Engineer: A loop aspartate stands out at this site, with both antibody chains reaching for it. The target is the Gene 25-like lysozyme from Pseudovibrio.

Target: MVELEFRKALFQAIHAKSSLKPYLGDPLRVFDGVPRGAQLPYATLETLTTQLLTGHLEEGGRLNGSLGIYSRHSDRSQTLETLSLLNEVLEAGITPPSGLQVAGLTLTETSCRRLADGRTWYGRVKFSVLLQSVEP

Starting antibody Fv: VH: QVQLVQSGAEVKKPGASVKVSCKASGYTFTRAHVHWVRQAPGQGLEWMGRIGIKNGRTKYAPRLQDRVTMTRDTSTSTVYMELSSLRSEDTAVYYCAREEDDGSPYWGQGTTVTVSS VL: DVVMTQSPLSLPVTLGQPASISCKSSQSLVESNGITFLNWFQQRPGQSPRRLIYWASNRDSGVPDRFSGSGSGTDFTLKISRVEAEDVGVYYCMQTFDDPYTFGQGTRLEIK

Modelled complex:
């Protein structure tokens, strides 16, 4: 539940960011499960995991996630600009799952590298979200 | 607050071209897409295409792609839609539209283009 | 192109009564991320279109709560719980899932 509610809120926040459209298309090519033949550039949710505190759903936990960007632009600029906008989305805040609030958000990695095929730029942002119960 | 103000009504003859402008106010003009939608008298809405303001890239509806050109001028916060080889069925109200970074939609007031001989 | 089919095309309604408009798409509008790319617009006489609902069920800011959207995959509904005089106009569904973006034919809502 927590992962599904957060996933929904994450994609809604990304899709509201109209500034991503020049990079990721309109509608945005942002996936959870990349379709065959997906047009570049695109972004995808790579991982989303929850480390819940022991005992109770209401105690909160930590969500760790990663978004990847794939591009075949001549240099890293398209990938870096797209990463910057995704960072803005994450830093602006994601609607927390029911009964929880965001106690903190950390961007734990932002990276960009050319893949071994020599043609594809891969960008990644990793994030960690601390969730707390709204009520004691 | 974003407002989209379009150029005034136009009367054209068949075979001519028309260029409609859409001026945005607000600092976010360079980040999003602007869409063009038209509506013939008594008819529904038809999407014509979009232009990315930052990169100038366009996508046009296939039915119109041979006749429509969209451009932007970032120095004046203005986008343009030009439709060539006009026909009587191009008589319509032409709207520009965009979304802000919070997803809020904005539409221009519409520009009436009349094509008659 | 994705074909959007609305029904009814004409909808006379008594003030204060509910109204319901159907929209069907020729293909699923749901992306792998769970977002459904279906919008509802209202066009009052002589005005520009105004978005009411986005992503099938999310109400835009300033839209009265008597408007609601629902649906799944290919079948969508716009409901007005109690029609008011200001609701007169034409309502359109629109898909933004695939290019070219396409609208339904429109439903004219009138007070009878």
């Amino acid at each position: 539940m927590v992962e599904l509610e957060f996933r929904k809120a994450l994609f809604q926040a990304i899709h509201a960011k109209s500034s991503l459209k020049p990079y990721l298309g309109d509608p945005l090519r942002v996936f959870d499960g990349v379709p065959r033949g997906a047009q570049l550039p695109y972004a995808t949710l790579e991982t989303l995991t929850t480390q819940l505190l022991t005992g109770h759903l209401e105690e909160g936990g930590r969500l760790n996630g990663s978004l990847g960007i794939y591009s075949r632009h001549s240099d890293r600029s398209q990938t870096l600009e797209t990463l910057s906008l995704l960072n803005e989305v994450l830093e602006a805040g994601i609607t927390p799952p029911s009964g929880l609030q965001v106690a903190g958000l950390t961007l734990t990695e932002t990276s960009c590298r050319r893949l071994a095929d020599g043609r594809t730029w891969y960008g990644r942002v990793k994030f960690s979200v601390l969730l707390q119960s709204v009520e004691p | 607050q974003v407002q989209l103000v379009q150029s005034g009504a136009e009367v054209k003859k068949p075979g001519a071209s028309v260029k409609v402008s859409c001026k945005a106010s607000g600092y976010t003009f360079t980040r999003a897409h602007v869409h063009w939608v038209r509506q013939a008298p008594g008819q529904g809405l038809e999407w014509m295409g979009r232009i990315g303001i930052k990169n100038g890239r366009t996508k046009y509806a296939p039915r119109l792609q041979d006749r429509v050109t969209m451009t932007r001028d970032t120095s004046t916060s203005t986008v343009y839609m030009e439709l060539s080889s006009l026909r009587s069925e191009d008589t319509a109200v032409y709207y520009c539209a965009r979304e802000e970074d919070d997803g809020s939609p904005y539409w221009g007031q519409g520009t009436t283009v009349t094509v008659s001989s | 192109d994705v074909v959007m089919t609305q029904s009814p095309l004409s909808l006379p309604v008594t003030l204060g009564q509910p109204a319901s408009i159907s929209c069907k798409s020729s293909q699923s509008l749901v992306e792998s991320n769970g977002i459904t790319f279906l919008n509802w617009f209202q066009q009052r006489p002589g005005q520009s279109p105004r978005r009411l609902i986005y992503w099938a069920s999310n109400r835009d800011s300033g839209v009265p709560d008597r408007f609601s959207g629902s649906g799944s995959g290919t079948d969508f509904t716009l409901k007005i719980s109690r029609v008011e005089a200001e609701d007169v106009g034409v309502y359109y569904c629109m898909q933004t899932f695939d290019d070219p973006y396409t609208f339904g034919q429109g439903t004219r809502l009138e007070i009878k």

Analyst: That is target D26, hydrogen-bonded by heavy H33, H35 and R50 and light Y101. Numbering runs sequentially along each chain. All structures and binding effects here are model predictions, not experimental findings.

Engineer: My colleague thinks light F37Q/Y101F binds more poorly than the start. Is that true?

Analyst: Yes, it is predicted to bind far more poorly, with no reliable pose. Light F37 originally rests against target H15 and P27, and glutamine removes that ring. Phenylalanine lacks the hydroxyl that light Y101 offers target D26. Either loss could matter.

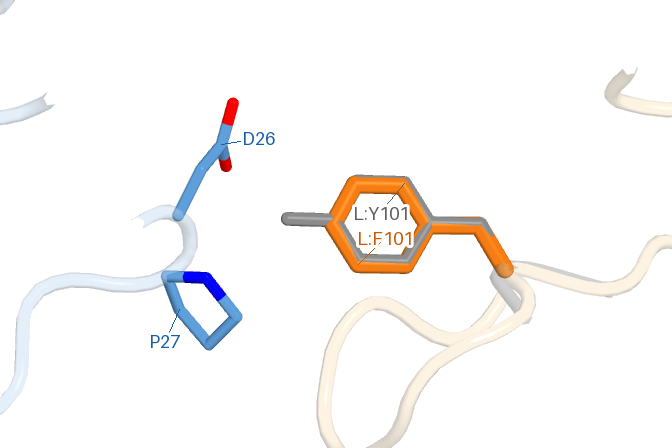
Light Y101F overlaid on the earlier pose near target D26 and P27, with the old side chain gray, the new one orange and target residues blue. The close-ups each come from a single predicted structure, whose polar contacts are dashed; only those that persist from model to model count as bonds in the text.

Engineer: Hypothetically, would heavy K54E/D101S make binding worse or better?

Analyst: Far worse, in the prediction, and its placement is uncertain. Heavy K54 hydrogen-bonds to target Y23, while heavy D101 forms a salt bridge with target K17 and hydrogen bonds with S18 and S19. Serine cannot supply that charge, though the K54 charge reversal may also contribute.

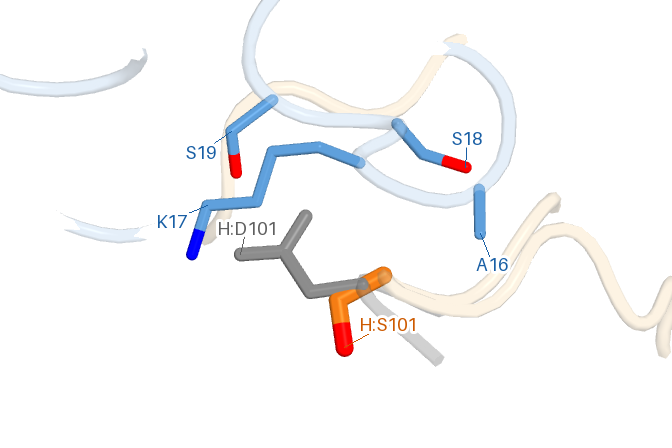
Heavy D101S overlaid on the earlier pose beside target K17, S18 and S19.

Engineer: Imagine only heavy R31M/H33N/D101W. How would affinity compare?

Analyst: Predicted affinity is far lower. Beforehand, heavy R31 touches target S19, and heavy H33 meets target K21 and D26. No dependable new pose emerges, but bulky, neutral tryptophan seems ill suited to the polar contacts of heavy D101.

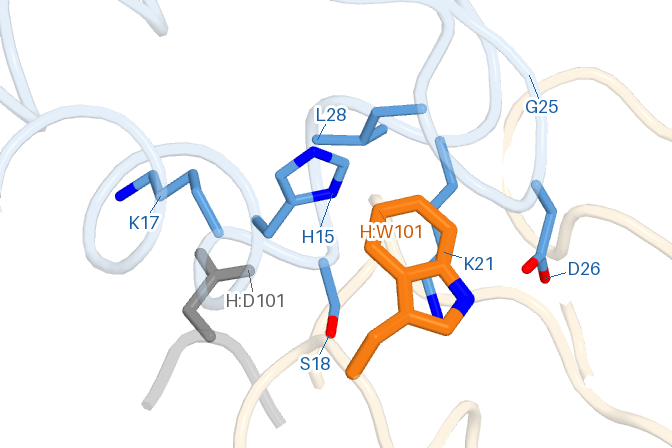
Heavy D101W overlaid on the earlier pose near target K17, S18, K21 and D26.

Engineer: Would heavy R31Y with light E31N be a gain or a loss?

Analyst: A large predicted gain, making this the best design so far. Heavy Y31 keeps the contact with target S19, while light N31 leaves target F31 and grazes H15. Heavy R50 gains a salt bridge to target D26, although some hydrogen bonds disappear, including heavy H35's to that residue. Neither mutation can be credited alone.

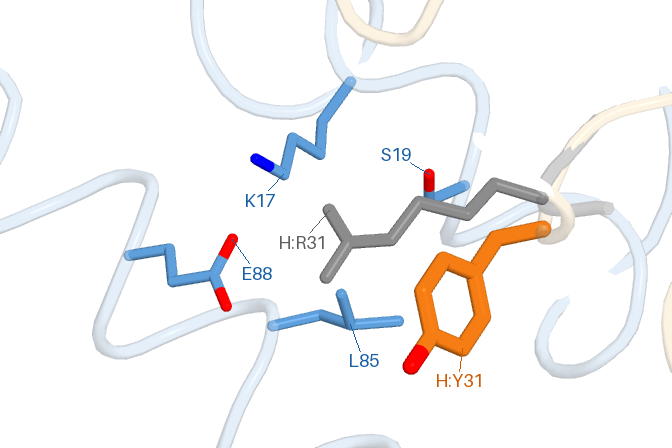
Heavy R31Y with target K17, S19, L85 and E88.

Engineer: My colleague expects adding heavy E99L/D101S to weaken binding. Do you agree?

Analyst: Yes, modelled binding falls sharply, leaving no clear pose. These CDR-H3 acids pair with target K21 and K17, respectively. Each also sits near a target acid, but losing the salt bridges probably outweighs any relief from repulsion.

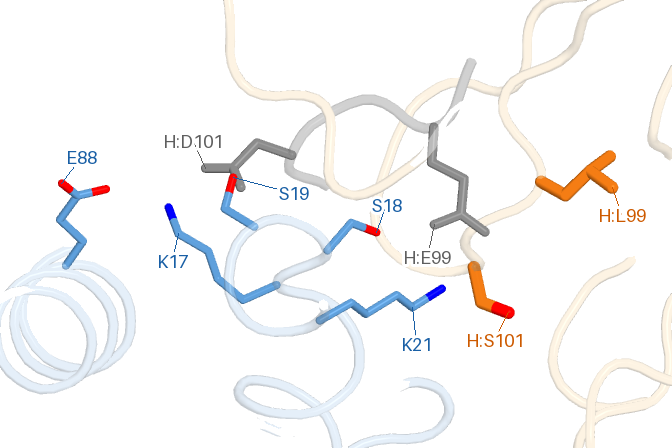
Heavy E99L/D101S overlaid on the earlier pose near target K17, K21 and E88.

Engineer: Suppose we take heavy D101Y with light S32T/I35Y. Worse or better?

Analyst: Much worse, as computed, with the new contacts unresolved. Light S32 only brushes target F31, whereas light I35 lies against target Q12 and H15. Tyrosine might crowd that helix, and the salt bridge from heavy D101 is again sacrificed.

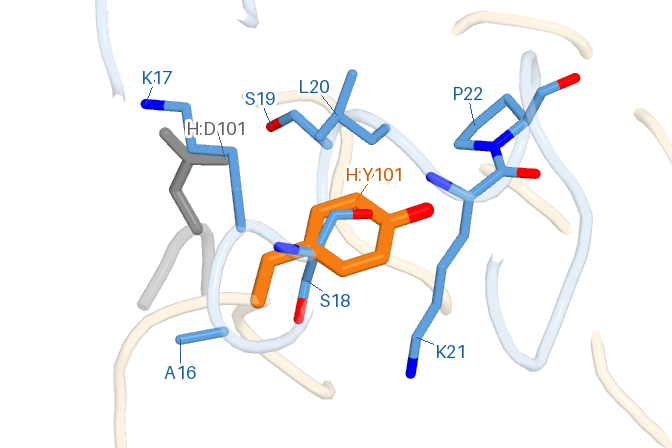
Heavy D101Y overlaid on the earlier pose along target A16 through P22.

Engineer: Picture the best design so far with just heavy G52F/R57Q added. How does its affinity compare?

Analyst: It is predicted to be higher, so both carry forward. Neither CDR-H2 position previously holds a steady contact. Now heavy F52 covers target S19 and P22, and heavy Q57 and H33 also reach P22. Proline rings suit aromatic partners, so covering this patch plausibly helps.

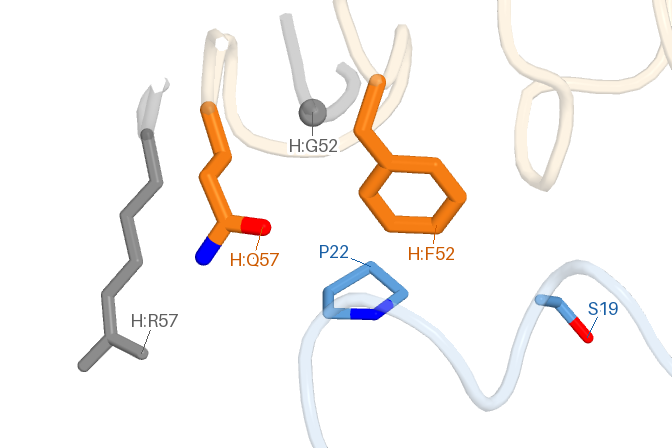
Heavy G52F/R57Q with target S19 and P22.

Engineer: Is heavy Y31F/D101Y a gain or a loss?

Analyst: A large predicted loss, without a trustworthy pose. Phenylalanine retains the ring that heavy Y31 sets against target S19 and L85. Removing the acid facing target K17 is the more drastic change, and so the likelier cause.

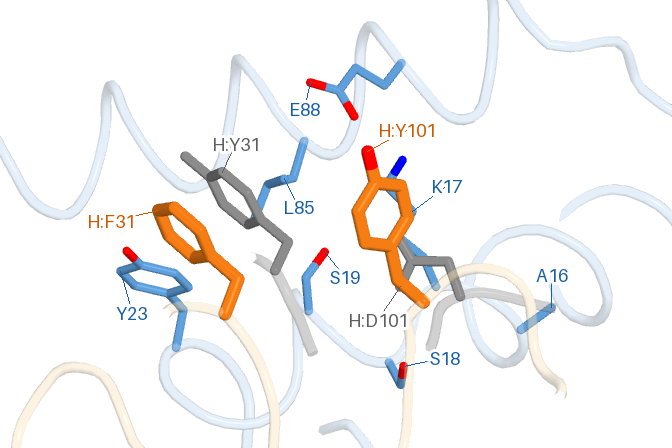
Heavy Y31F/D101Y with target K17, S18, S19 and L85.

Engineer: Does heavy R50Q/F52Y bind more poorly, as my colleague suspects?

Analyst: No, predicted binding is comparable, and the variant is not kept. Heavy Q50 loses the salt bridge to target D26, but heavy K59 forms one, perhaps compensating. Heavy Y52 still meets target P22, though no longer S19.

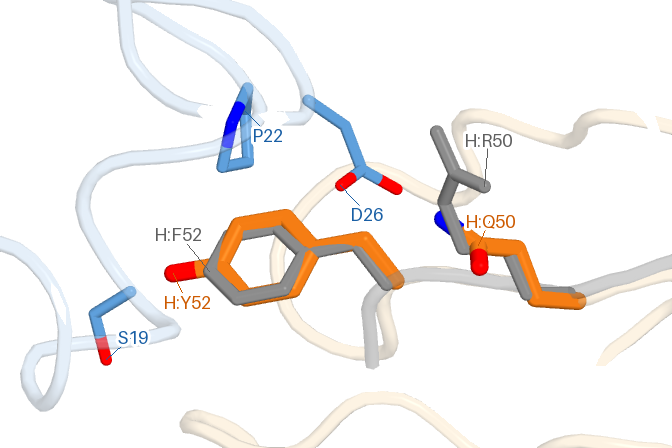
Heavy R50Q/F52Y with target S19, P22 and D26.

Engineer: Would heavy R50K with light I35A make the binder worse or better?

Analyst: Far worse by prediction, with no settled pose. Lysine keeps the positive charge facing target D26 but changes its geometry. Alanine removes most of the side chain lying against target Q12 and H15, possibly leaving a gap.

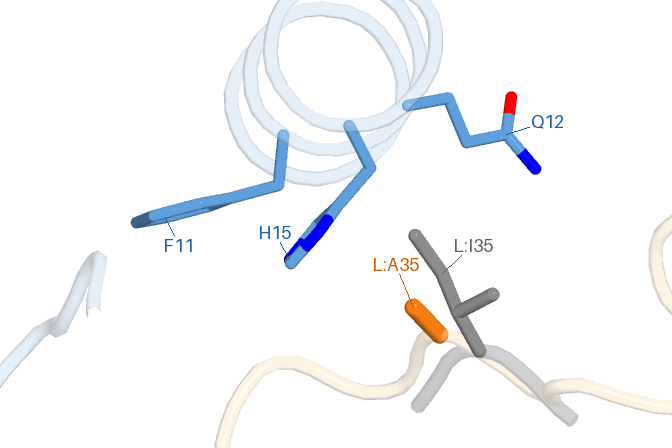
Light I35A with target F11, Q12 and H15.

Engineer: Imagine heavy E99R/D102V with light N33M. What happens to affinity?

Analyst: Computed affinity drops steeply, and the binding arrangement is unclear. Arginine puts a positive charge where heavy E99 pairs with target K21, while heavy D102 contacts target A16 only through backbone atoms. Methionine lacks the amide of light N33, which hydrogen-bonds to target H15 and the V30 backbone. Repulsion and lost hydrogen bonds could both contribute.

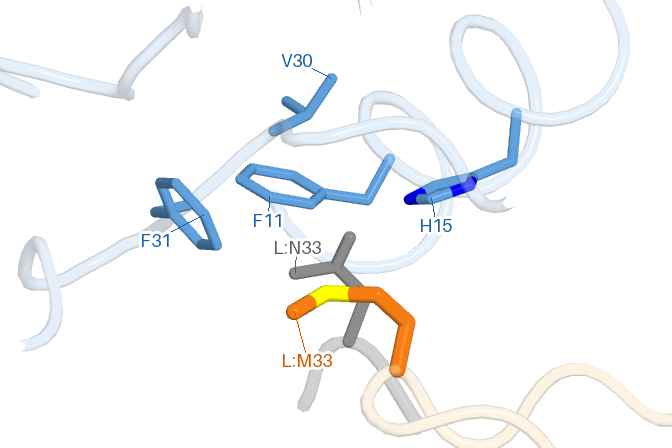
Light N33M with target F11, H15, V30 and F31.

Engineer: Would light S32W/T96L bring a gain or a loss?

Analyst: A predicted loss. Light W32 leans on target F31, which serine only skims, and light position 96 stays in marginal contact with target D26 and P27. These contacts do not explain the decline.

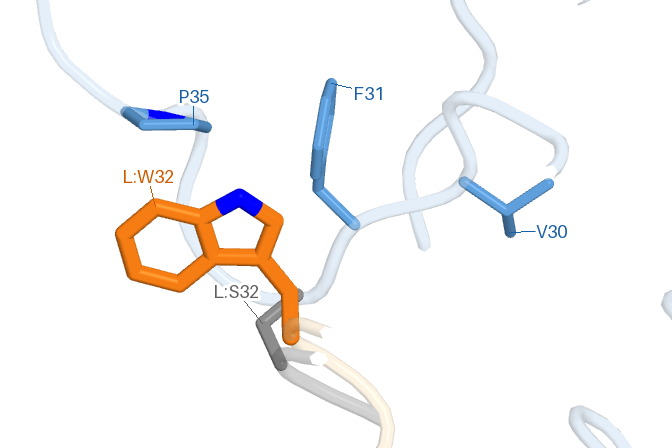
Light S32W with target V30, F31 and P35.

Engineer: My colleague thinks heavy Q57W with light N31H weakens binding. Your opinion?

Analyst: The prediction agrees. Heavy W57 extends from target P22 to Y23, and light H31 reaches target P27, F31 and the L28 backbone. However, target H15 loses its hydrogen bond from light N31 and its packing with light N33, which may outweigh the additions.

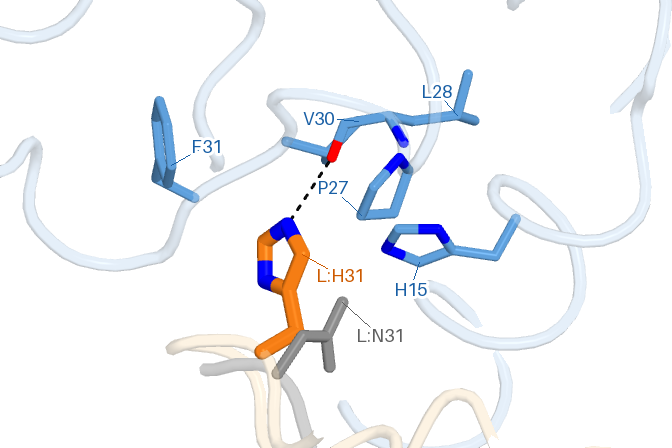
Light N31H with target H15, P27, L28 and F31.

Engineer: Hypothetically, is heavy F29S/Y31R/G56V worse or better?

Analyst: Better in predicted binding, and all three are kept. Heavy R31 retains target S19 and trades contact with L85 for a salt bridge to E88, despite the positive K17 nearby. Heavy S29 and V56 make no steady target contact, but heavy Q57 and D101 gain hydrogen bonds to the target backbone. An earlier gain includes removing this same arginine, so its value may depend on the surrounding loops.

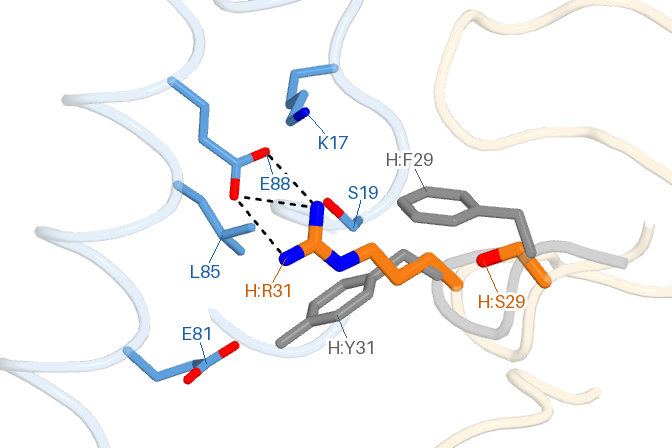
Heavy F29S/Y31R with target K17, S19, L85 and E88.

Engineer: Which design ranks highest overall?

Analyst: That variant, predicted to bind far better than the start. It carries heavy F29S/G52F/G56V/R57Q and light E31N, and its interface is confidently modelled.

Final design: VH: QVQLVQSGAEVKKPGASVKVSCKASGYTSTRAHVHWVRQAPGQGLEWMGRIFIKNVQTKYAPRLQDRVTMTRDTSTSTVYMELSSLRSEDTAVYYCAREEDDGSPYWGQGTTVTVSS VL: DVVMTQSPLSLPVTLGQPASISCKSSQSLVNSNGITFLNWFQQRPGQSPRRLIYWASNRDSGVPDRFSGSGSGTDFTLKISRVEAEDVGVYYCMQTFDDPYTFGQGTRLEIK

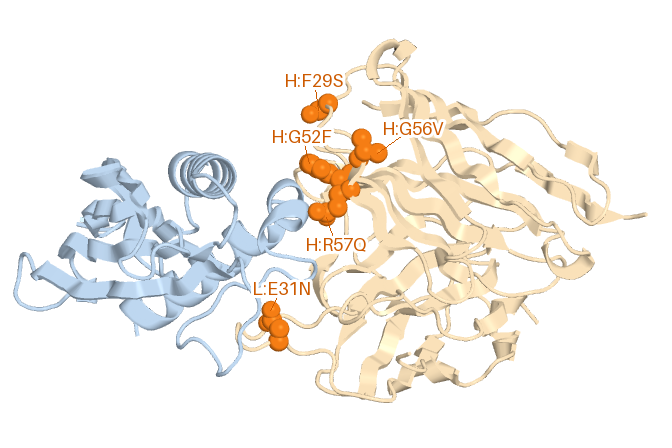
The final complex, with the target pale blue, the binder pale orange and side chains that differ from the start as orange spheres.

Engineer: What does this target want from a binder?

Analyst: The predictions favor acids at heavy 99 and 101, facing target K21 and K17. They favor a positive partner for target D26, such as heavy R50, alongside light Y101's hydroxyl. Target P22 suits an aromatic ring at heavy 52 with glutamine at heavy 57. Around target H15, small amides at light 31 and 33 supply hydrogen bonds, while light I35 and W55 cover the helix and light F37 meets target P27.

They argue against removing those acids or adding bulk to CDR-L1 merely to gain contact. Every variant replacing heavy D101 fares far worse, but mutations always come in combination, so each single-position preference remains an inference.